The binder covers a patch of the endoribonuclease YbeY, from the Patescibacteria group, made up of several strands, their adjoining loops and a neighbouring helix. The binder is a nanobody of 117 residues, and numbering runs sequentially along each chain instead of following an antibody scheme.

Target sequence: MAKSVNKKNFEILNKTKTNSSIDELVFADVKSAVLGNDYELSLVIVGKNEIRRLNKSYRNVDEATDILSFTVSGKEGEIFLCPEIALKEAPRFGRNYDNFMKFLFIHGLTHLKGFEHSSKMESEEKKTRKKFRV

Starting binder: QVQLQESGGGLVQAGGSLRLSCKASGITLSKLLVTWYRQAPGKERELVALITRLGRPITVDSVKGRFTISRDNVQNTVYLEMNNLKPEDTAVYYCNAVGKSSLENYWGQGTQVTVSS

Backbone model:
């Protein structure tokens, strides 16, 4: 499949030594559908210890988490995603790993779009999940 | 061949300042996620600060307000400006750069920072 990464403005960077097993083409399509091609997004795959330190620094919570989202501007954002934590949490949501990673990514994108945690945010997430069979 | 070269470490008294540099050759740092790590004797290596491809600086709580990470795209160099240094900041500091490919994971050899009381 020929595609231009610059047209989607989406980078995936893996800081871990393991394969995240994510479908990068699907993730790119989801990002474009939620944020548009002009939004500059970095998705960084990190380990448990590093996301814990980031979570403490930014949310003052000293524990590992599955995902963190950072707005840089109205057109720029960053998502940190921890597969190790996501794998542990997926059963609590009745989802397998692949599905839960997409679930988390959609959640992070919806947050970056400017929605606060609300019924409005949940509705937007549900629309996106339905579109991508998540 | 890709190389990351750290410099700027040394011995400094508590309350002092140092600026570490991570200069790259063979690769463009502005296309990578660049992280400063440190490792004190007998401890695990720990994240200190990172700068994303989009230029967002992120520091951990223990150095917030004292350390600043920045990038100079012309010099192809990432800096760690360390102020108000404390003895607990004593460590070997490492620069790490990560790209899209699993093969794009580069480390420098480290630079020693020693803060005397």
């Amino acid at each position: 499949m020929a595609k231009s990464v610059n047209k989607k403005n989406f980078e995936i960077l893996n800081k871990t030594k393991t394969n995240s097993s994510i479908d990068e083409l699907v993730f790119a399509d989801v990002k474009s559908a939620v944020l548009g091609n002009d939004y500059e997004l970095s998705l960084v795959i990190v380990g448990k210890n590093e996301i814990r330190r980031l979570n403490k620094s930014y949310r003052n919570v000293d524990e590992a988490t599955d995902i963190l989202s950072f707005t840089v501007s109205g057109k720029e954002g960053e998502i940190f995603l921890c597969p190790e934590i996501a794998l542990k949490e997926a059963p609590r949501f009745g989802r397998n790993y692949d599905n839960f990673m997409k679930f988390l990514f959609i959640h992070g994108l919806t947050h970056l779009k400017g929605f606060e945690h609300s019924s409005k945010m949940e509705s937007e997430e549900k629309k996106t999940r339905k579109k991508f069979r998540v | 061949q890709v190389q990351l070269q750290e410099s700027g470490g040394g011995l400094v008294q508590a309350g002092g300042s140092l600026r570490l540099s991570c200069k790259a050759s063979g690769i463009t740092l502005s296309k990578l996620l660049v992280t400063w790590y440190r490792q004190a004797p007998g401890k695990e290596r720990e994240l200190v600060a990172l700068i994303t491809r989009l230029g967002r600086p992120i520091t951990v709580d223990s150095v917030k307000g004292r350390f600043t990470i920045s990038r100079d795209n012309v010099q192809n160099t990432v800096y760690l400006e360390m102020n108000n240094l404390k003895p607990e900041d004593t460590a070997v500091y490492y620069c790490n750069a990560v790209g899209k490919s699993s093969l794009e994971n580069y480390w420098g050899q480290g630079t020693q920072v020693t803060v005397s009381s």

All structures here are computed, so every effect on binding is a prediction and not a measurement. Each variant is made from the template, the best design so far. The first template is the starting binder, which cannot be placed reliably on the target.

## Variant 1: T52N

The binder with T52N, in CDR2, is expected to bind less avidly than the template. Neither threonine nor the longer amide gives a dependable pose, so contacts cannot explain the drop.

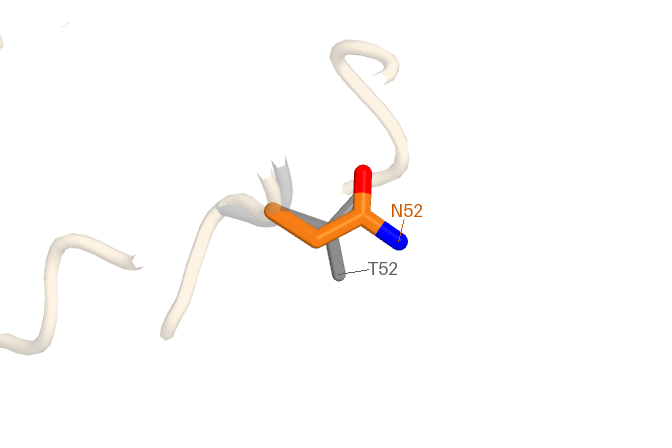
T52N, with the old side chain gray and the new one orange; target residues, blue in other close-ups, are too distant to appear. Only one of the repeated predictions is pictured each time, with dashes for its possible hydrogen bonds; a bond that most other predictions lack is treated as absent in the text.

## Variant 2: T52H

With T52H, predicted binding suffers. An imidazole ring at this position also leaves the placement uncertain, and threonine stays.

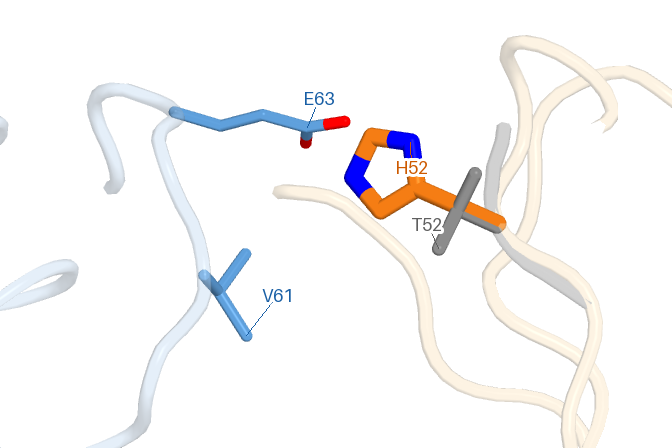
T52H with target V61 and E63.

## Variant 3: L54Q and R56Q

After L54Q and R56Q, both in CDR2, the modelled binder likely binds more loosely. Neutral amides replace a hydrophobic side chain and a positive charge, but no trustworthy pose shows which loss matters.

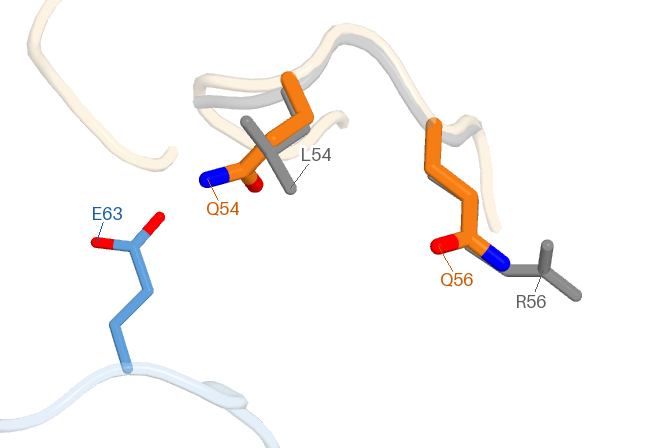
L54Q and R56Q with target E63.

## Variant 4: L50V, L54M and R56A

The binder bearing L50V, L54M and R56A is predicted to stick worse than the template. Two CDR2 side chains shrink and another becomes more flexible, still without a settled interface to interpret.

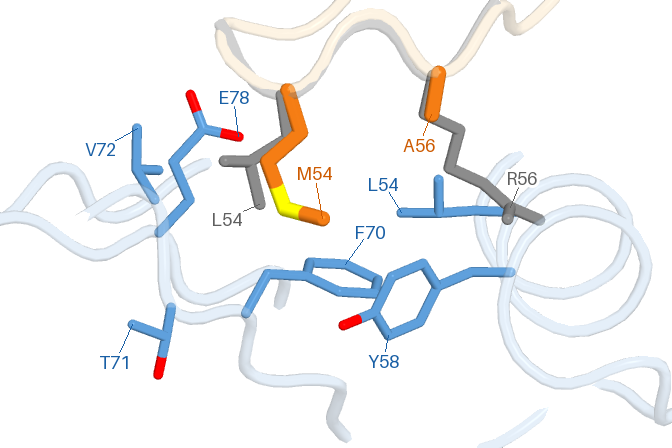
L54M and R56A with target L54, Y58, F70, V72 and E78.

## Variant 5: L54K

The binder with L54K should, by prediction, bind less avidly than the template. This isolated swap suggests that leucine suits the position better than a positive charge, though the pose is too uncertain to say why.

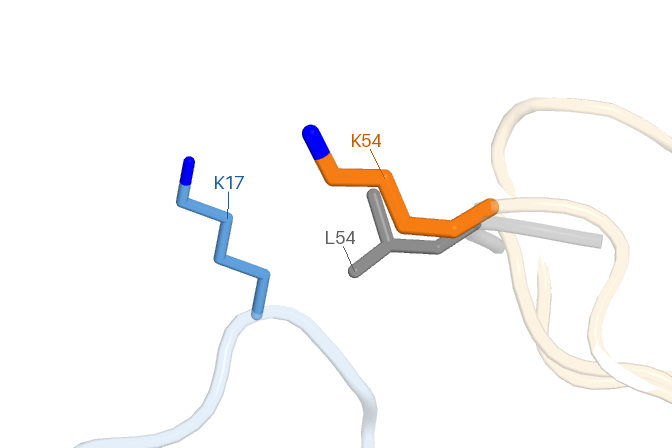
L54K with target K17.

## Variant 6: G99A

With G99A, in CDR3, predicted binding improves. The binder now takes a definite pose, in which A99 just grazes target L13 on a strand. So light a contact seems insufficient to explain the gain; alanine may also stiffen a loop that glycine leaves mobile. This variant becomes the template.

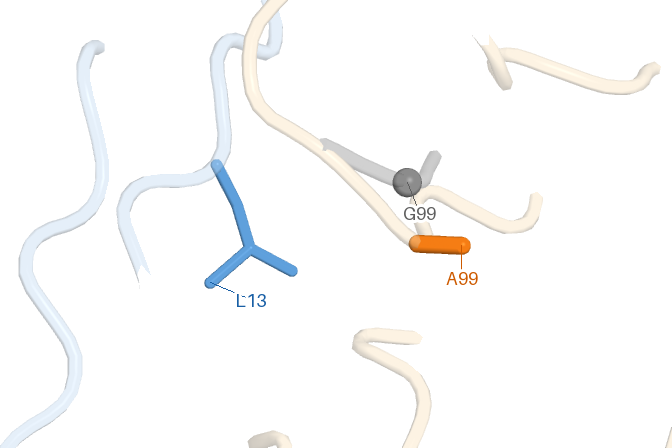
G99A with target L13.

## Variant 7: R56K

After R56K, the binder is expected to bind tighter. Binder R56 rests against target F70 and hydrogen-bonds to the backbone of target T71, whereas lysine keeps only the packing. Losing a hydrogen bond does not explain a gain, but K56 is carried forward.

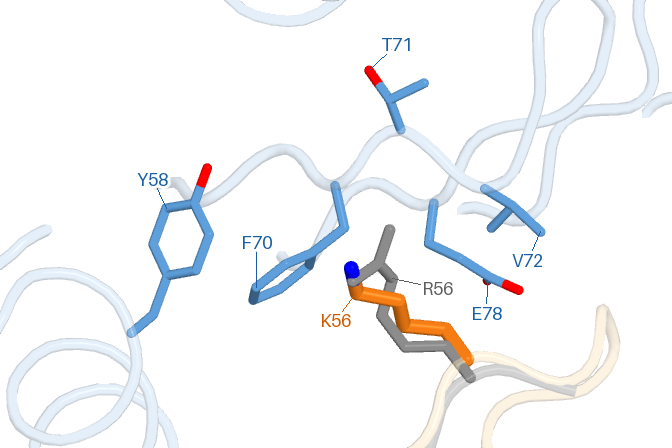
R56K with target Y58, F70, T71, V72 and E78.

## Variant 8: L54R, V98Y and L103F

The binder bearing L54R in CDR2, with V98Y and L103F in CDR3, is predicted to stick far worse than the template. Beforehand, binder L54 lies against target E40, V72 and E78, its backbone hydrogen-bonded to the last of these. Binder V98 sits on target L13, and binder L103 brushes target N14. Afterwards the pose is unreliable. All three side chains grow, so crowding is plausible, but no single swap can be blamed.

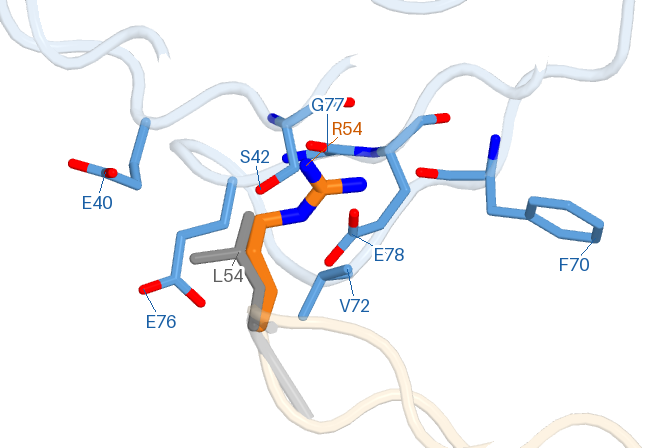
L54R laid onto the template's pose, with target E40, V72, E76 and E78.

## Variant 9: T59D

The binder with T59D, in CDR2, is expected to bind far less avidly than the template. Binder T59 hydrogen-bonds to target S57 through its own backbone, which aspartate could also do, yet the variant has no settled placement. That contact leaves the loss unexplained.

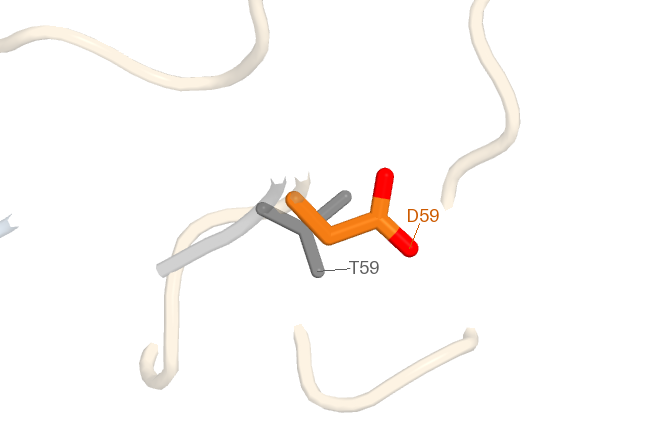
T59D, with no target residue near enough to draw.

## Variant 10: L33F, I58L and A99V

With L33F, I58L and A99V, one in each CDR, predicted binding suffers badly. In the template, binder L33 packs against target K15 and V44, binder I58 meets target F70 and F80, and binder A99 skims target L13. The swaps stay hydrophobic but the pose becomes uncertain, suggesting that size or branching matters at one or more of these sites.

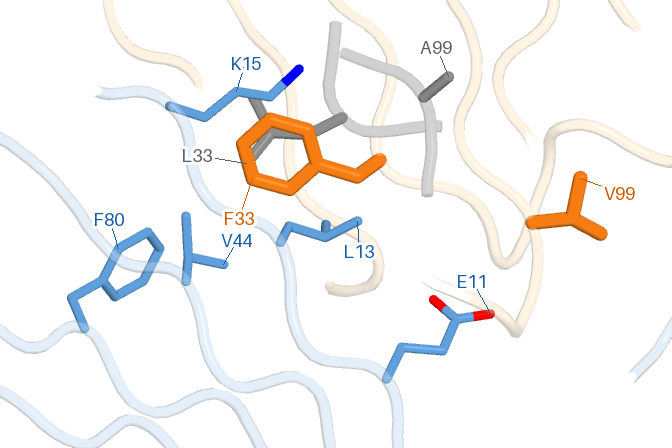
L33F and A99V with target L13, K15, V44 and F80.

## Variant 11: T35D

After T35D, in CDR1, the modelled binder likely binds much more loosely. Binder T35 hydrogen-bonds to target K15, so aspartate might seem ready to form a salt bridge, but no dependable pose remains. One possibility is that partly burying a carboxylate costs more than the lysine repays.

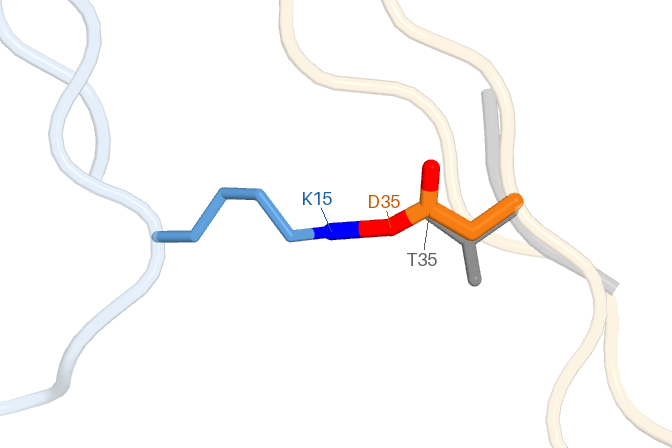
T35D with target K15.

## Variant 12: R53K

The binder bearing R53K, in CDR2, is predicted to stick far worse than the template. Its arginine lies across target E11 and L13, forms a salt bridge with target E40 and hydrogen-bonds to target S42. Lysine keeps the charge but gives no reliable pose, probably because its single amine cannot replace a flat guanidinium group that reaches several partners.

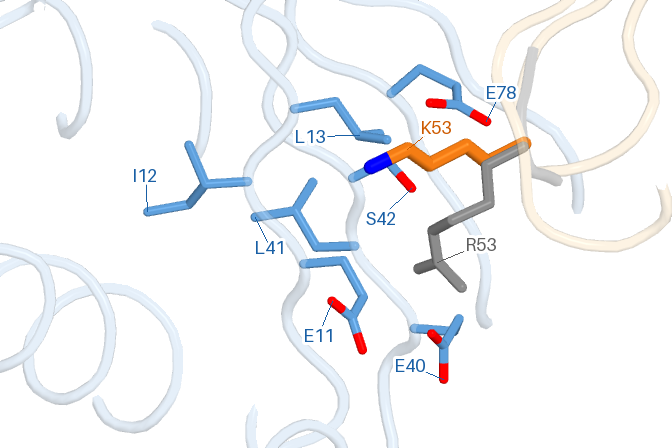
R53K laid onto the template's pose, with target E11, L13, E40 and S42.

## Variant 13: L50H and K100G

The binder with L50H in CDR2 and K100G in CDR3 is expected to bind more avidly than the template. Where binder L50 leans on target F80, histidine packs against and hydrogen-bonds to both target Y58 and E78. Binder K100 only skims target M1, E11, I12 and L13, while glycine makes a backbone-to-backbone hydrogen bond with target N14, perhaps because it lets the loop approach closely.

The whole pose shifts. Binder L47 gains packing on target L54, and binder T52 now meets target V72 and hydrogen-bonds to target E76. Binder L33 and T35 lose their contacts with target K15, and binder E46 loses its salt bridge to target R53. Neither swap can be credited alone, and both enter the template.

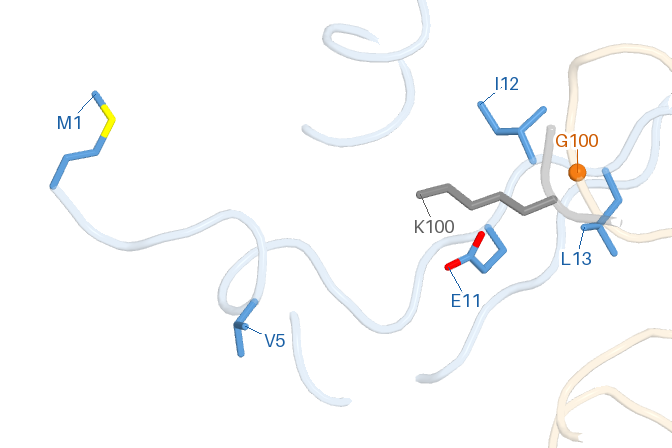
K100G with target M1, V5, E11, I12 and L13.

## Variant 14: L33I and L54R

With L33I and L54R, predicted binding suffers severely. In the shifted template, binder L33 covers target L13 and V44, while binder L54 lies against target E40 and E76 and bonds to the latter through its backbone. The variant cannot be placed with confidence. Arginine at 54 has now accompanied two large losses despite its acidic neighbours, which makes it the suspect, although neither variant isolates it.

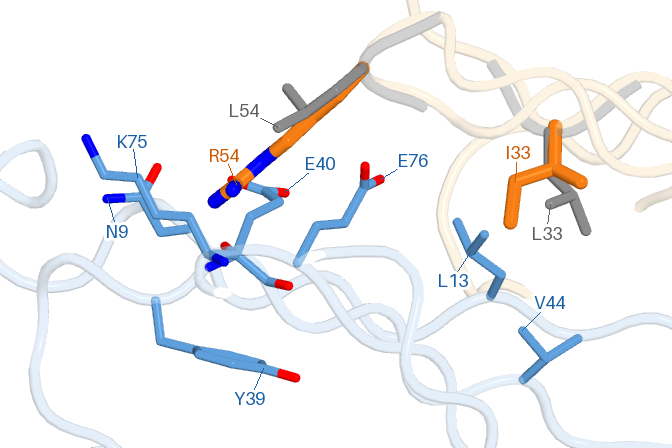
L33I and L54R laid onto the template's pose, with target L13, E40, V44 and E76.

## Variant 15: R53K

After R53K on the current template, the binder is expected to bind much more loosely. Here the arginine packs against target E11 and forms salt bridges with both target E11 and E40. Lysine again leaves the pose unresolved, supporting the inference that charge alone is insufficient.

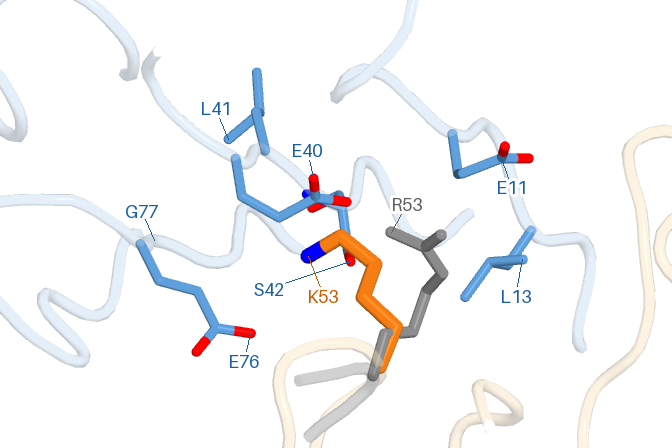
R53K laid onto the template's pose, with target E11, E40, S42 and E76.

## Variant 16: L33I, K56R and L103Y

The binder bearing L33I, K56R and L103Y is predicted to stick better than the template. Binder I33 keeps target L13 but gives up target V44, and the restored R56 rests on target V72 just as lysine does. Binder L103 packs against target K17 and T18, whereas tyrosine lies on target T16 and K17, where a ring with a polar tip may suit the polar loop. Elsewhere, binder T52 gains packing on target E78, and binder N96 gains a hydrogen bond to target K15.

All three swaps are kept, with their separate contributions unknown. That I33 is tolerated here points further to L54R as the problem in variant 14.

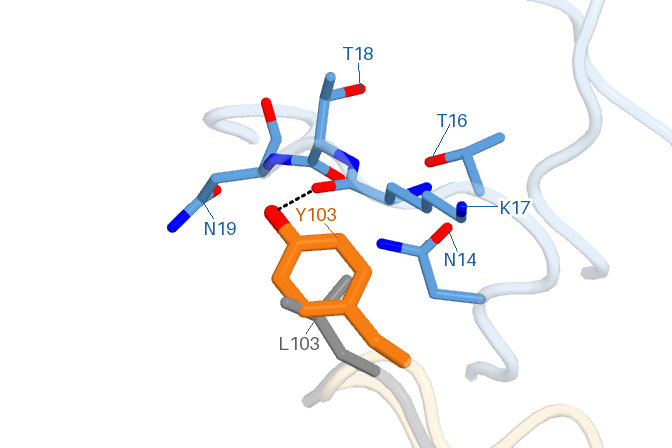
L103Y with target N14, T16, K17, T18 and N19.

## What the target wants

Variant 16 is the best design overall, with a confidently modelled interface and far better predicted binding than the start. It carries L33I, L50H, G99A, K100G and L103Y.

Final binder: QVQLQESGGGLVQAGGSLRLSCKASGITLSKLIVTWYRQAPGKERELVAHITRLGRPITVDSVKGRFTISRDNVQNTVYLEMNNLKPEDTAVYYCNAVAGSSYENYWGQGTQVTVSS

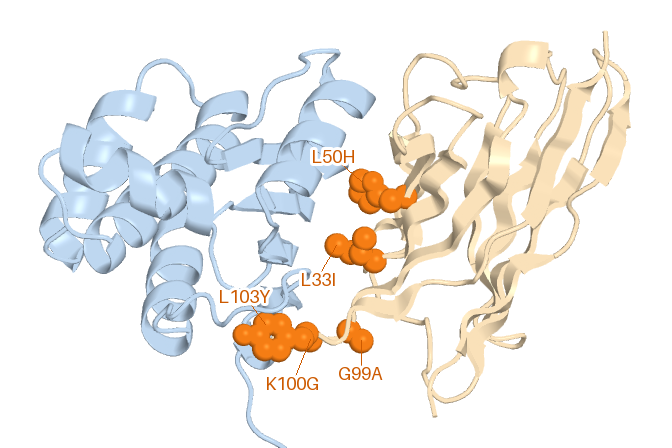
The final complex, with the target pale blue, the binder pale orange and side chains that differ from the start as orange spheres.

The predictions favor a CDR2 that meets the target's acidic strands with particular shapes: arginine at binder 53 for target E40 and S42, leucine at 54 against target E40 and E76, threonine at 52 to hydrogen-bond with target E76, and histidine at 50 to link target Y58 and E78. Binder position 56 accommodates lysine or arginine.

On the other side, they favor moderately sized aliphatic residues at binder 33 and 98 over target L13. The preferred CDR3 has alanine at 99, glycine at 100 against the backbone of target N14, and tyrosine at 103 on the target loop. Binder N96, N105 and Y37 hydrogen-bond to target K15, while binder Y37, L47, I58 and V60 supply aromatic and aliphatic packing along the helix.

The predictions disfavor lysine at binder 53 or 54 and aspartate at 35 or 59, as well as asparagine or histidine at 52 in the starting binder. Arginine at 54 and extra bulk at 33, 98 or 99 also look risky, though that evidence comes only from combined swaps. A nearby opposite charge on the target is not enough reason to add a charge to the binder.